A tryptophan lies on a strand of this target, a PH domain-containing protein from Curtobacterium, within a site that mixes hydrophobic and acidic side chains. The binder designed against it is a nanobody.

Target sequence: MGDHSTPLLKKVATYLADHENSGAADIIPGYAPPTSSRPSRRIEVGGRLTLTPEVIWFHAHPLNFARSDFGIPVEEIARLDDVSSGLRKKVRITLRSGIEPTFLMWGIPRFIEAVERARSAL

Starting nanobody: QVQLVESGGGSAQPGGSLRLSCAVSGSISNIYAAGWFRQAPGKQRELVARINARRGTINYADSVKGRFTISRDNGWNTVYLQSNSLKPEDSAVYYCNVITFPGRNGLLPEYWGQGTQVTVSS

A model of the two together, with the target as the first chain:
């Protein structure tokens, strides 16, 4: 139900496209994973996460040039982890495929609780 | 990658009609949802209508209910928006939106067209 489902939670978040297993190669046009000859560049896409009963939607802020909008089906989530490092508050969402979209956000415990509640309701 | 090309926009008088079309091409295997959004100058992009292909449900913005109808052909090669009883407030750039099923990584890539202008005389 895309954005027609009643949102359970909205959260400002930054997608860390340059993180290992981020899934960015399938999302960001022209994205190429780092190689020994082309090292990683920080690619962080600011936007908003909207949790619905079935999907977590990421919508990039309008000023971002990349088309980085995507959904994470709640049924595809295997686990969520707080992987914060210092002041960078990070949540990693591991999908059953092994892909690990990772986001900067505030209020990670509440976010995880809300997503886990949505997963349990499936 | 999926490409979306909108057509059918243009000028209309109040009370008139336009039929918008969105040609969907590229490496398309499965459609999760398709829809239409619009953006007027100085405003945020807003949902107009959406079909959820998995659940078979259709949703409309309150502002267009009873006046606009979203539809698609059987193969999802074209998504339509029949826009009747047009008002000056409907003037905007209309964007086609398609969400595909997960590829290898389970994410739901979201694609946008370049938009087609609809202008209703005031």

All structures and substitution effects here come from computational prediction, and none is measured. Residues are numbered sequentially along each chain, not by an antibody scheme.

At the start, the nanobody's CDR3 loop rests against that tryptophan, Trp57, and pairs backbone to backbone with target Asp69 and Gly71. Each variant is made from, and compared with, the best design so far, called the template.

What happens if we change binder Leu108 to Thr? This CDR3 leucine nestles against target Val55, Trp57, Gly71 and Pro73, and makes the backbone hydrogen bond to Gly71.

Result: Predicted binding is reduced, and the nanobody has no reliable placement. Threonine is shorter and more polar, so it probably covers this hydrophobic patch poorly. Leucine stays.

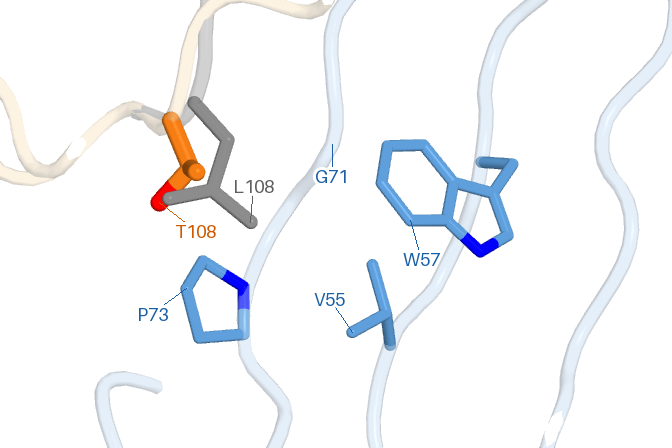
Leu108 to Thr, with the old side chain in gray, the new in orange, and target Val55, Trp57, Gly71 and Pro73 in blue. These views use one predicted model apiece and draw its polar contacts as dashes; some don't hold up in repeat predictions, and the text doesn't count them.

What about Asn105 to Thr, also in CDR3? The asparagine touches target Asp26 and Ile99, hydrogen-bonding to Asp26 and, through a backbone contact, to target Ser97.

Result: The modelled interface improves greatly, and this variant becomes the template. Threonine keeps both hydrogen bonds and the contact with target Ile99, while binder Gln1 gains a contact with target Pro29. Such similar contacts do not explain so large a gain.

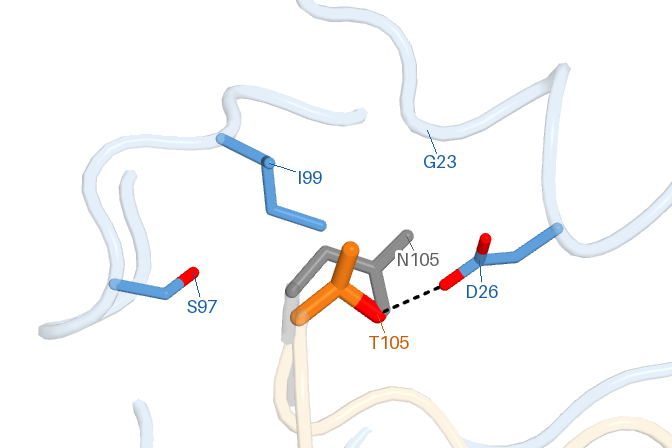
Asn105 to Thr beside target Asp26, Ser97 and Ile99.

How does Tyr32 to Phe fare together with Asn52 to Phe? The CDR1 tyrosine only grazes target Val55, and the CDR2 asparagine has no consistent partner.

Result: The pair is predicted to weaken binding sharply, leaving the nanobody's position uncertain, and is set aside. The sparse original contacts offer no explanation, and neither substitution can be blamed alone.

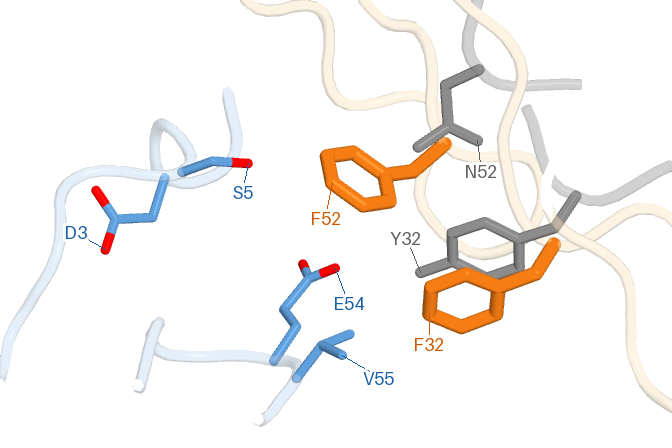
Tyr32 to Phe and Asn52 to Phe, with target Asp3, Ser5, Glu54 and Val55.

What if Asn52 to Phe comes with Pro102 to Ile in CDR3? Neither original residue keeps in contact with the target.

Result: Predicted binding is improved, and both substitutions enter the template. Ile102 now leans on target Asp26, while Phe52 still lacks a regular partner. Hydrogen bonds from binder Arg50 to target His4 and from binder Thr105 to target Asp26 disappear. The added packing may outweigh them, though the isoleucine's effect is not isolated.

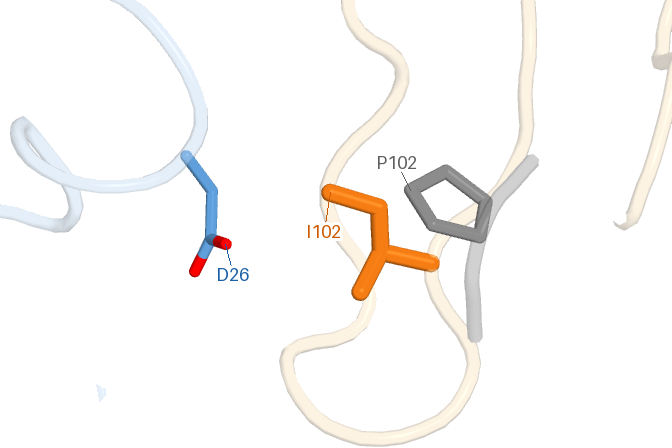
Pro102 to Ile next to target Asp26.

What follows from combining Tyr32 to Phe with Pro109 to Gln? Here the tyrosine skims target Val55 and Trp57, and the CDR3 proline rests on target Ile27.

Result: This pair is predicted to strengthen binding and is carried forward. The nanobody shifts, seating Phe32 against target Val55, Pro73 and Glu75, while Gln109 just brushes target Arg67. Binder Phe37 meets target His4, binder Phe52 meets target Glu54, and binder Arg54 forms a salt bridge with target Glu76. In exchange, binder Arg104 loses its salt bridge to target Asp26, and binder Glu110 its hydrogen bonds to target His59 and Asp69.

The gain may come from this repositioning as a whole. The template now holds both phenylalanines that fared badly together earlier, so their effect seems to depend on the accompanying CDR3 sequence.

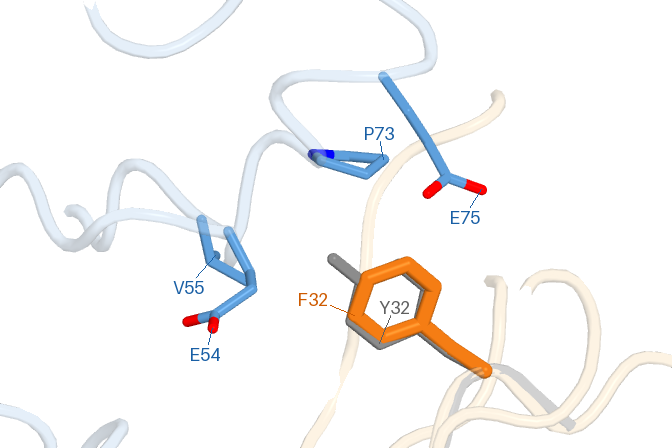
Tyr32 to Phe near target Val55, Pro73 and Glu75, with the old binder laid onto the new pose.

What do Arg104 to Gly and Gly106 to Arg do within CDR3? Both original residues lightly touch target Ser97, and the glycine also grazes target Pro73 and Leu95.

Result: Predicted binding is essentially unchanged, so the template stands. Arg106 forms a salt bridge with target Glu76, but binder Arg54 loses its own, so one ion pair probably just replaces another.

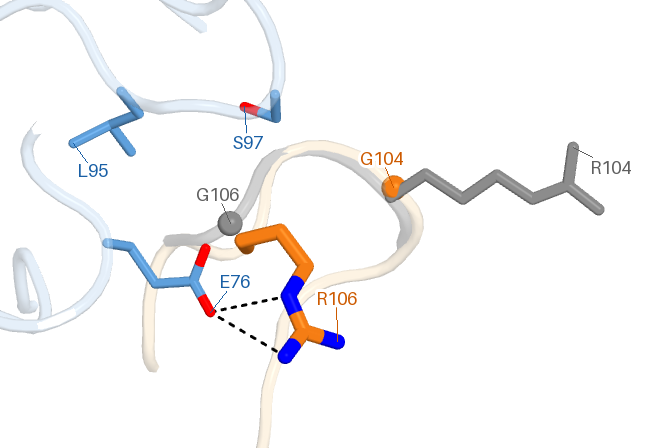
Arg104 to Gly and Gly106 to Arg, with target Glu76, Leu95 and Ser97.

And if Gly106 to Arg is paired with Phe101 to Arg? Like the glycine, this CDR3 phenylalanine makes only glancing contacts, in its case with target Pro73 and Glu76.

Result: The modelled interface deteriorates, and the variant is dropped. Arg101 forms salt bridges with target Glu75 and Glu76, and Arg106 also pairs with Glu76, which binder Arg54 gives up. Arginines crowding the same acids may not repay the cost of shedding their water.

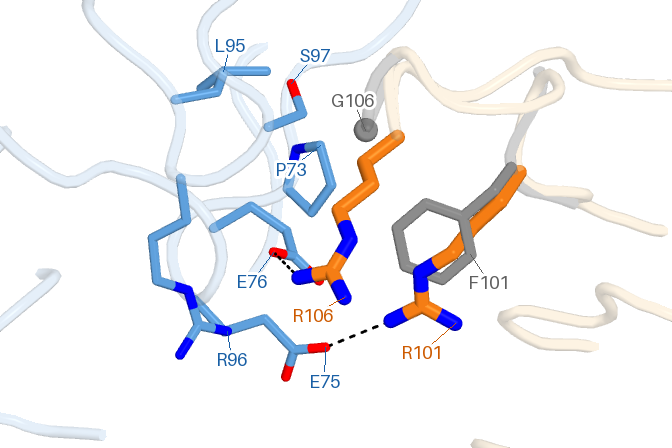
Phe101 to Arg and Gly106 to Arg around target Pro73, Glu75, Glu76 and Ser97.

How does Gly106 to Arg behave alongside binder Ile99 to Pro? This CDR3 isoleucine lies against target Trp57.

Result: The modelled interface holds about level, and neither substitution is kept. Proline, also nonpolar, preserves the tryptophan contact, and Arg106 again takes target Glu76 from binder Arg54. Binder Trp112 gains target Gly2 as binder Phe37 leaves target His4, so the exchanges seem to cancel.

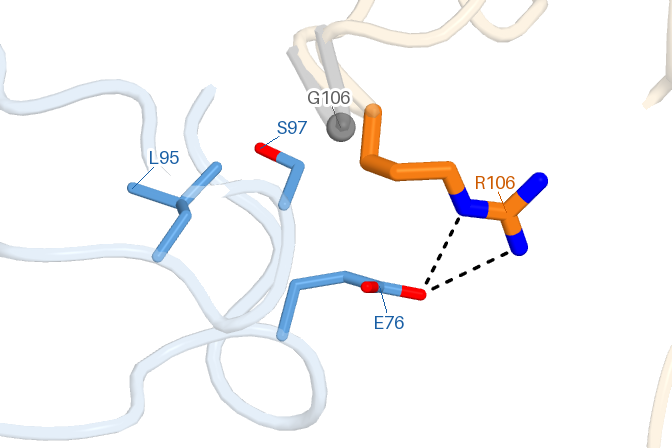
Gly106 to Arg near target Glu76, Leu95 and Ser97.

What does Arg104 to Gly do alone, where the arginine brushes target Ser97?

Result: There is no appreciable change in predicted binding, and the template remains. Glycine keeps the same faint contact, suggesting that the long side chain adds little. Elsewhere, binder Ile102 and Thr105 lose packing, perhaps offset by binder Arg55 pairing with target Glu75 and binder Leu107 reaching target Ile99.

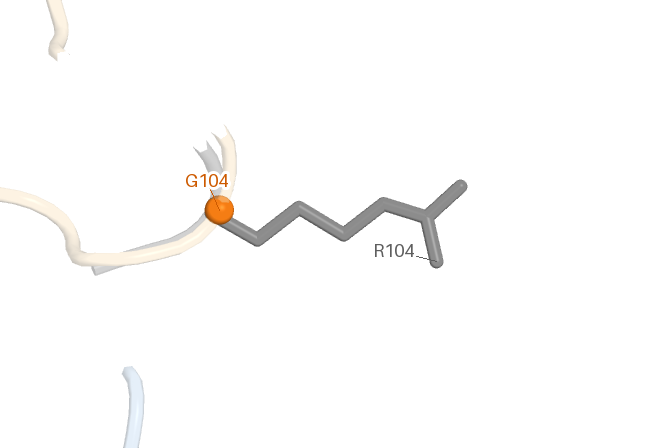
Arg104 to Gly, with no target residue near enough to draw.

And Gly106 to Arg alone, at the edge of target Pro73, Leu95 and Ser97?

Result: Predicted binding stays about the same, and glycine is retained. The salt bridge with target Glu76 passes from binder Arg54 to Arg106, apparently an even trade. This points to Phe101 to Arg as the source of the earlier decline, at least in combination with Arg106.

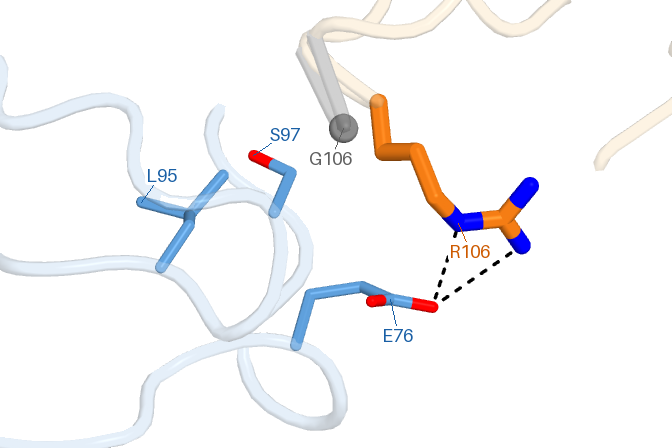
Gly106 to Arg beside target Glu76, Leu95 and Ser97.

What comes of Arg50 to Gln with Leu108 to Glu? The CDR2 arginine makes a salt bridge with target Asp3 and a hydrogen bond to target Ser5. The leucine now covers target Val55, Gly71 and Pro73.

Result: Predicted binding is greatly reduced, no dependable arrangement emerges, and the variant is discarded. Removing an ion pair and placing a charge on a hydrophobic patch could each be costly, but their shares cannot be separated.

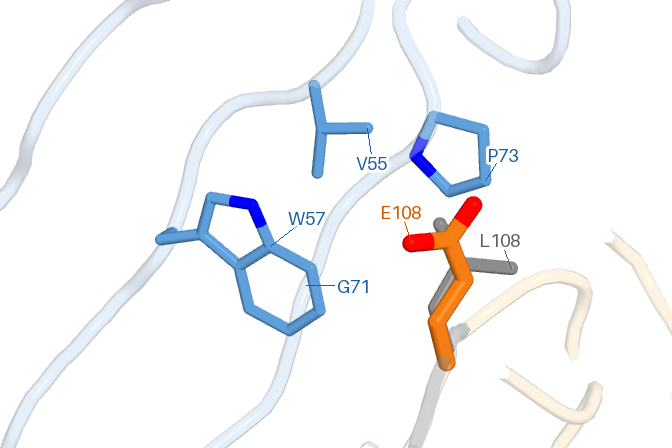
Leu108 to Glu, with target Val55, Trp57, Gly71 and Pro73.

What happens against target Trp57 when we change binder Ile99 to Leu?

Result: The modelled interface is about as good as before, and isoleucine stays. Leucine still meets the tryptophan, although binder Phe32 loses target Val55. As with proline, this contact appears to accept different nonpolar shapes.

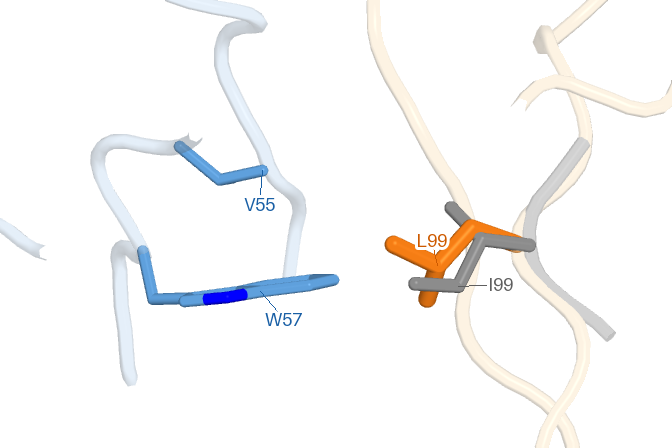
Binder Ile99 to Leu beside target Val55 and Trp57.

How about Phe32 to Val with Glu110 to Ile? The ring sits on target Val55, Pro73 and Glu75, and the CDR3 glutamate on target Gly2 and Trp57.

Result: The modelled interface deteriorates severely, so the template is retained. Ile110 still touches the tryptophan, but the nanobody moves and Val32 merely grazes target Met1. Binder Phe52 trades target Glu54 for Met1, and binder Arg54 loses target Glu76. Valine may be too small to replace the ring, though the substitution at 110 could also contribute.

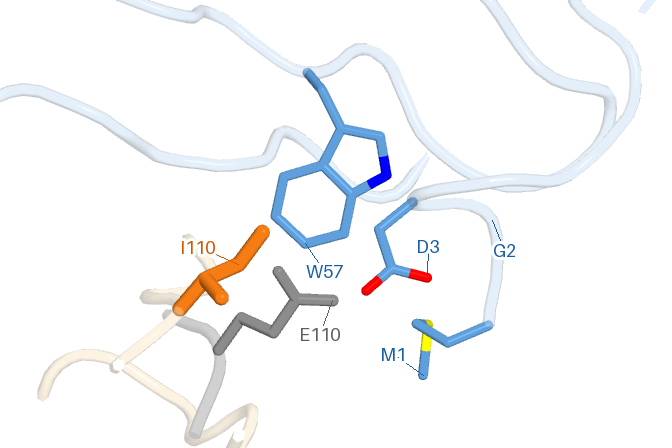
Glu110 to Ile among target Met1, Gly2, Asp3 and Trp57.

What is the effect of Ile102 to Leu with Thr105 to His? Both original residues contact target Asp26, and the threonine also touches target Ile99 and has a backbone hydrogen bond with target Ser97.

Result: Predicted binding hardly moves, and the pair is not adopted. All those contacts persist, which probably explains the tie, and histidine adds a hydrogen bond to target Asp26 without evident benefit. Binder Leu107 exchanges target Leu95 for target Gly23 and Ile99.

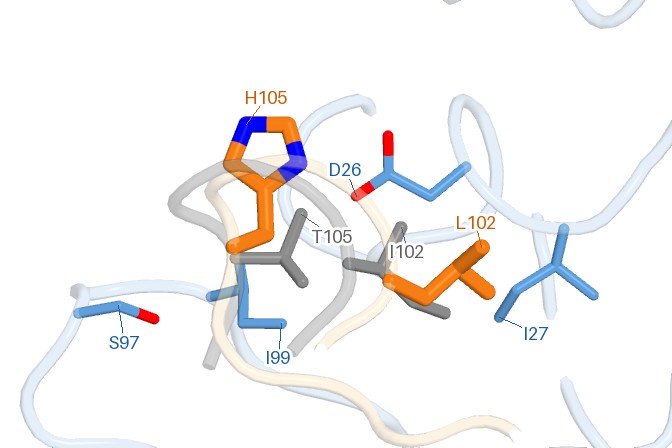
Ile102 to Leu and Thr105 to His, with target Asp26, Ile27, Ser97 and Ile99.

What about Thr105 to Val, which swaps a hydroxyl for a methyl beside target Asp26, Ser97 and Ile99?

Result: Predicted binding is effectively unchanged, and threonine stays. The similarly shaped valine keeps the packing and the backbone hydrogen bond, so the hydroxyl seems dispensable in this template.

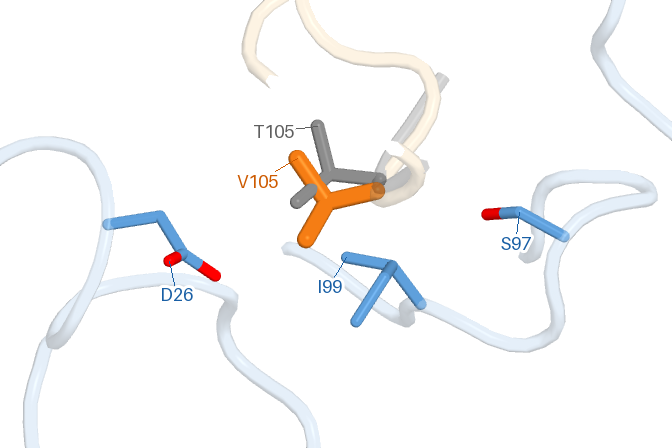
Thr105 to Val beside target Asp26, Ser97 and Ile99.

What happens with Gly106 to Ile and Leu108 to Tyr? The glycine skims target Pro73, Leu95 and Ser97, while the leucine lies over target Val55, Gly71 and Pro73.

Result: The pair is predicted to weaken binding greatly, yields no trustworthy placement, and is rejected. Added bulk may disturb the backbone pairing with target Gly71. Since position 106 tolerates arginine, tyrosine is the likelier cause, but a branched isoleucine could also strain the loop.

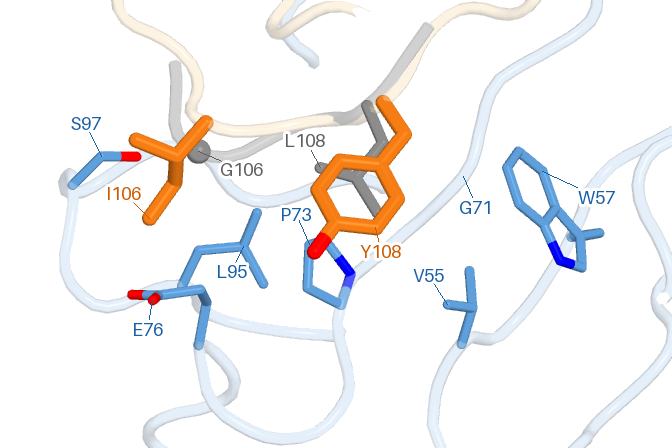
Gly106 to Ile and Leu108 to Tyr, with target Val55, Trp57, Gly71, Pro73 and Leu95.

The best design overall carries Tyr32 to Phe, Asn52 to Phe, Pro102 to Ile, Asn105 to Thr and Pro109 to Gln. Its interface is confidently modelled, and its predicted binding is far better than at the start.

Final nanobody: QVQLVESGGGSAQPGGSLRLSCAVSGSISNIFAAGWFRQAPGKQRELVARIFARRGTINYADSVKGRFTISRDNGWNTVYLQSNSLKPEDSAVYYCNVITFIGRTGLLQEYWGQGTQVTVSS

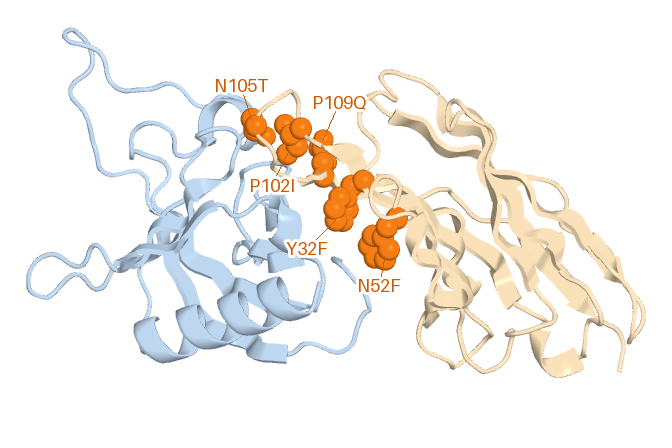
The final complex, with the target in pale blue, the binder in pale orange and side chains that differ from the start as orange spheres.

So what does this target want from a binder? The predictions favor a hydrophobic CDR3 core, with Leu108 on target Val55 and Pro73 and backbone-paired to Gly71, and Leu107 against target Ile27, Phe70 and Leu95. They accept several nonpolar residues at binder position 99, facing target Trp57. Near target Asp26, they favor Ile or Leu at binder 102 and Thr at 105, where Val or His appears comparable. Around this core, binder Phe32 and Phe52 supply aromatic packing, given this CDR3, while binder Arg50 pairs with target Asp3 and binder Arg54 with target Glu75 and Glu76.

The predictions discourage replacing binder Leu108, since every variant with a polar, charged or bulkier residue there fares worse. Losing binder Phe32 or Arg50 also looks risky, though neither loss is tested alone. Extra arginines near target Glu76 bring new salt bridges but no predicted gain, and placing them at both 101 and 106 is expected to weaken binding.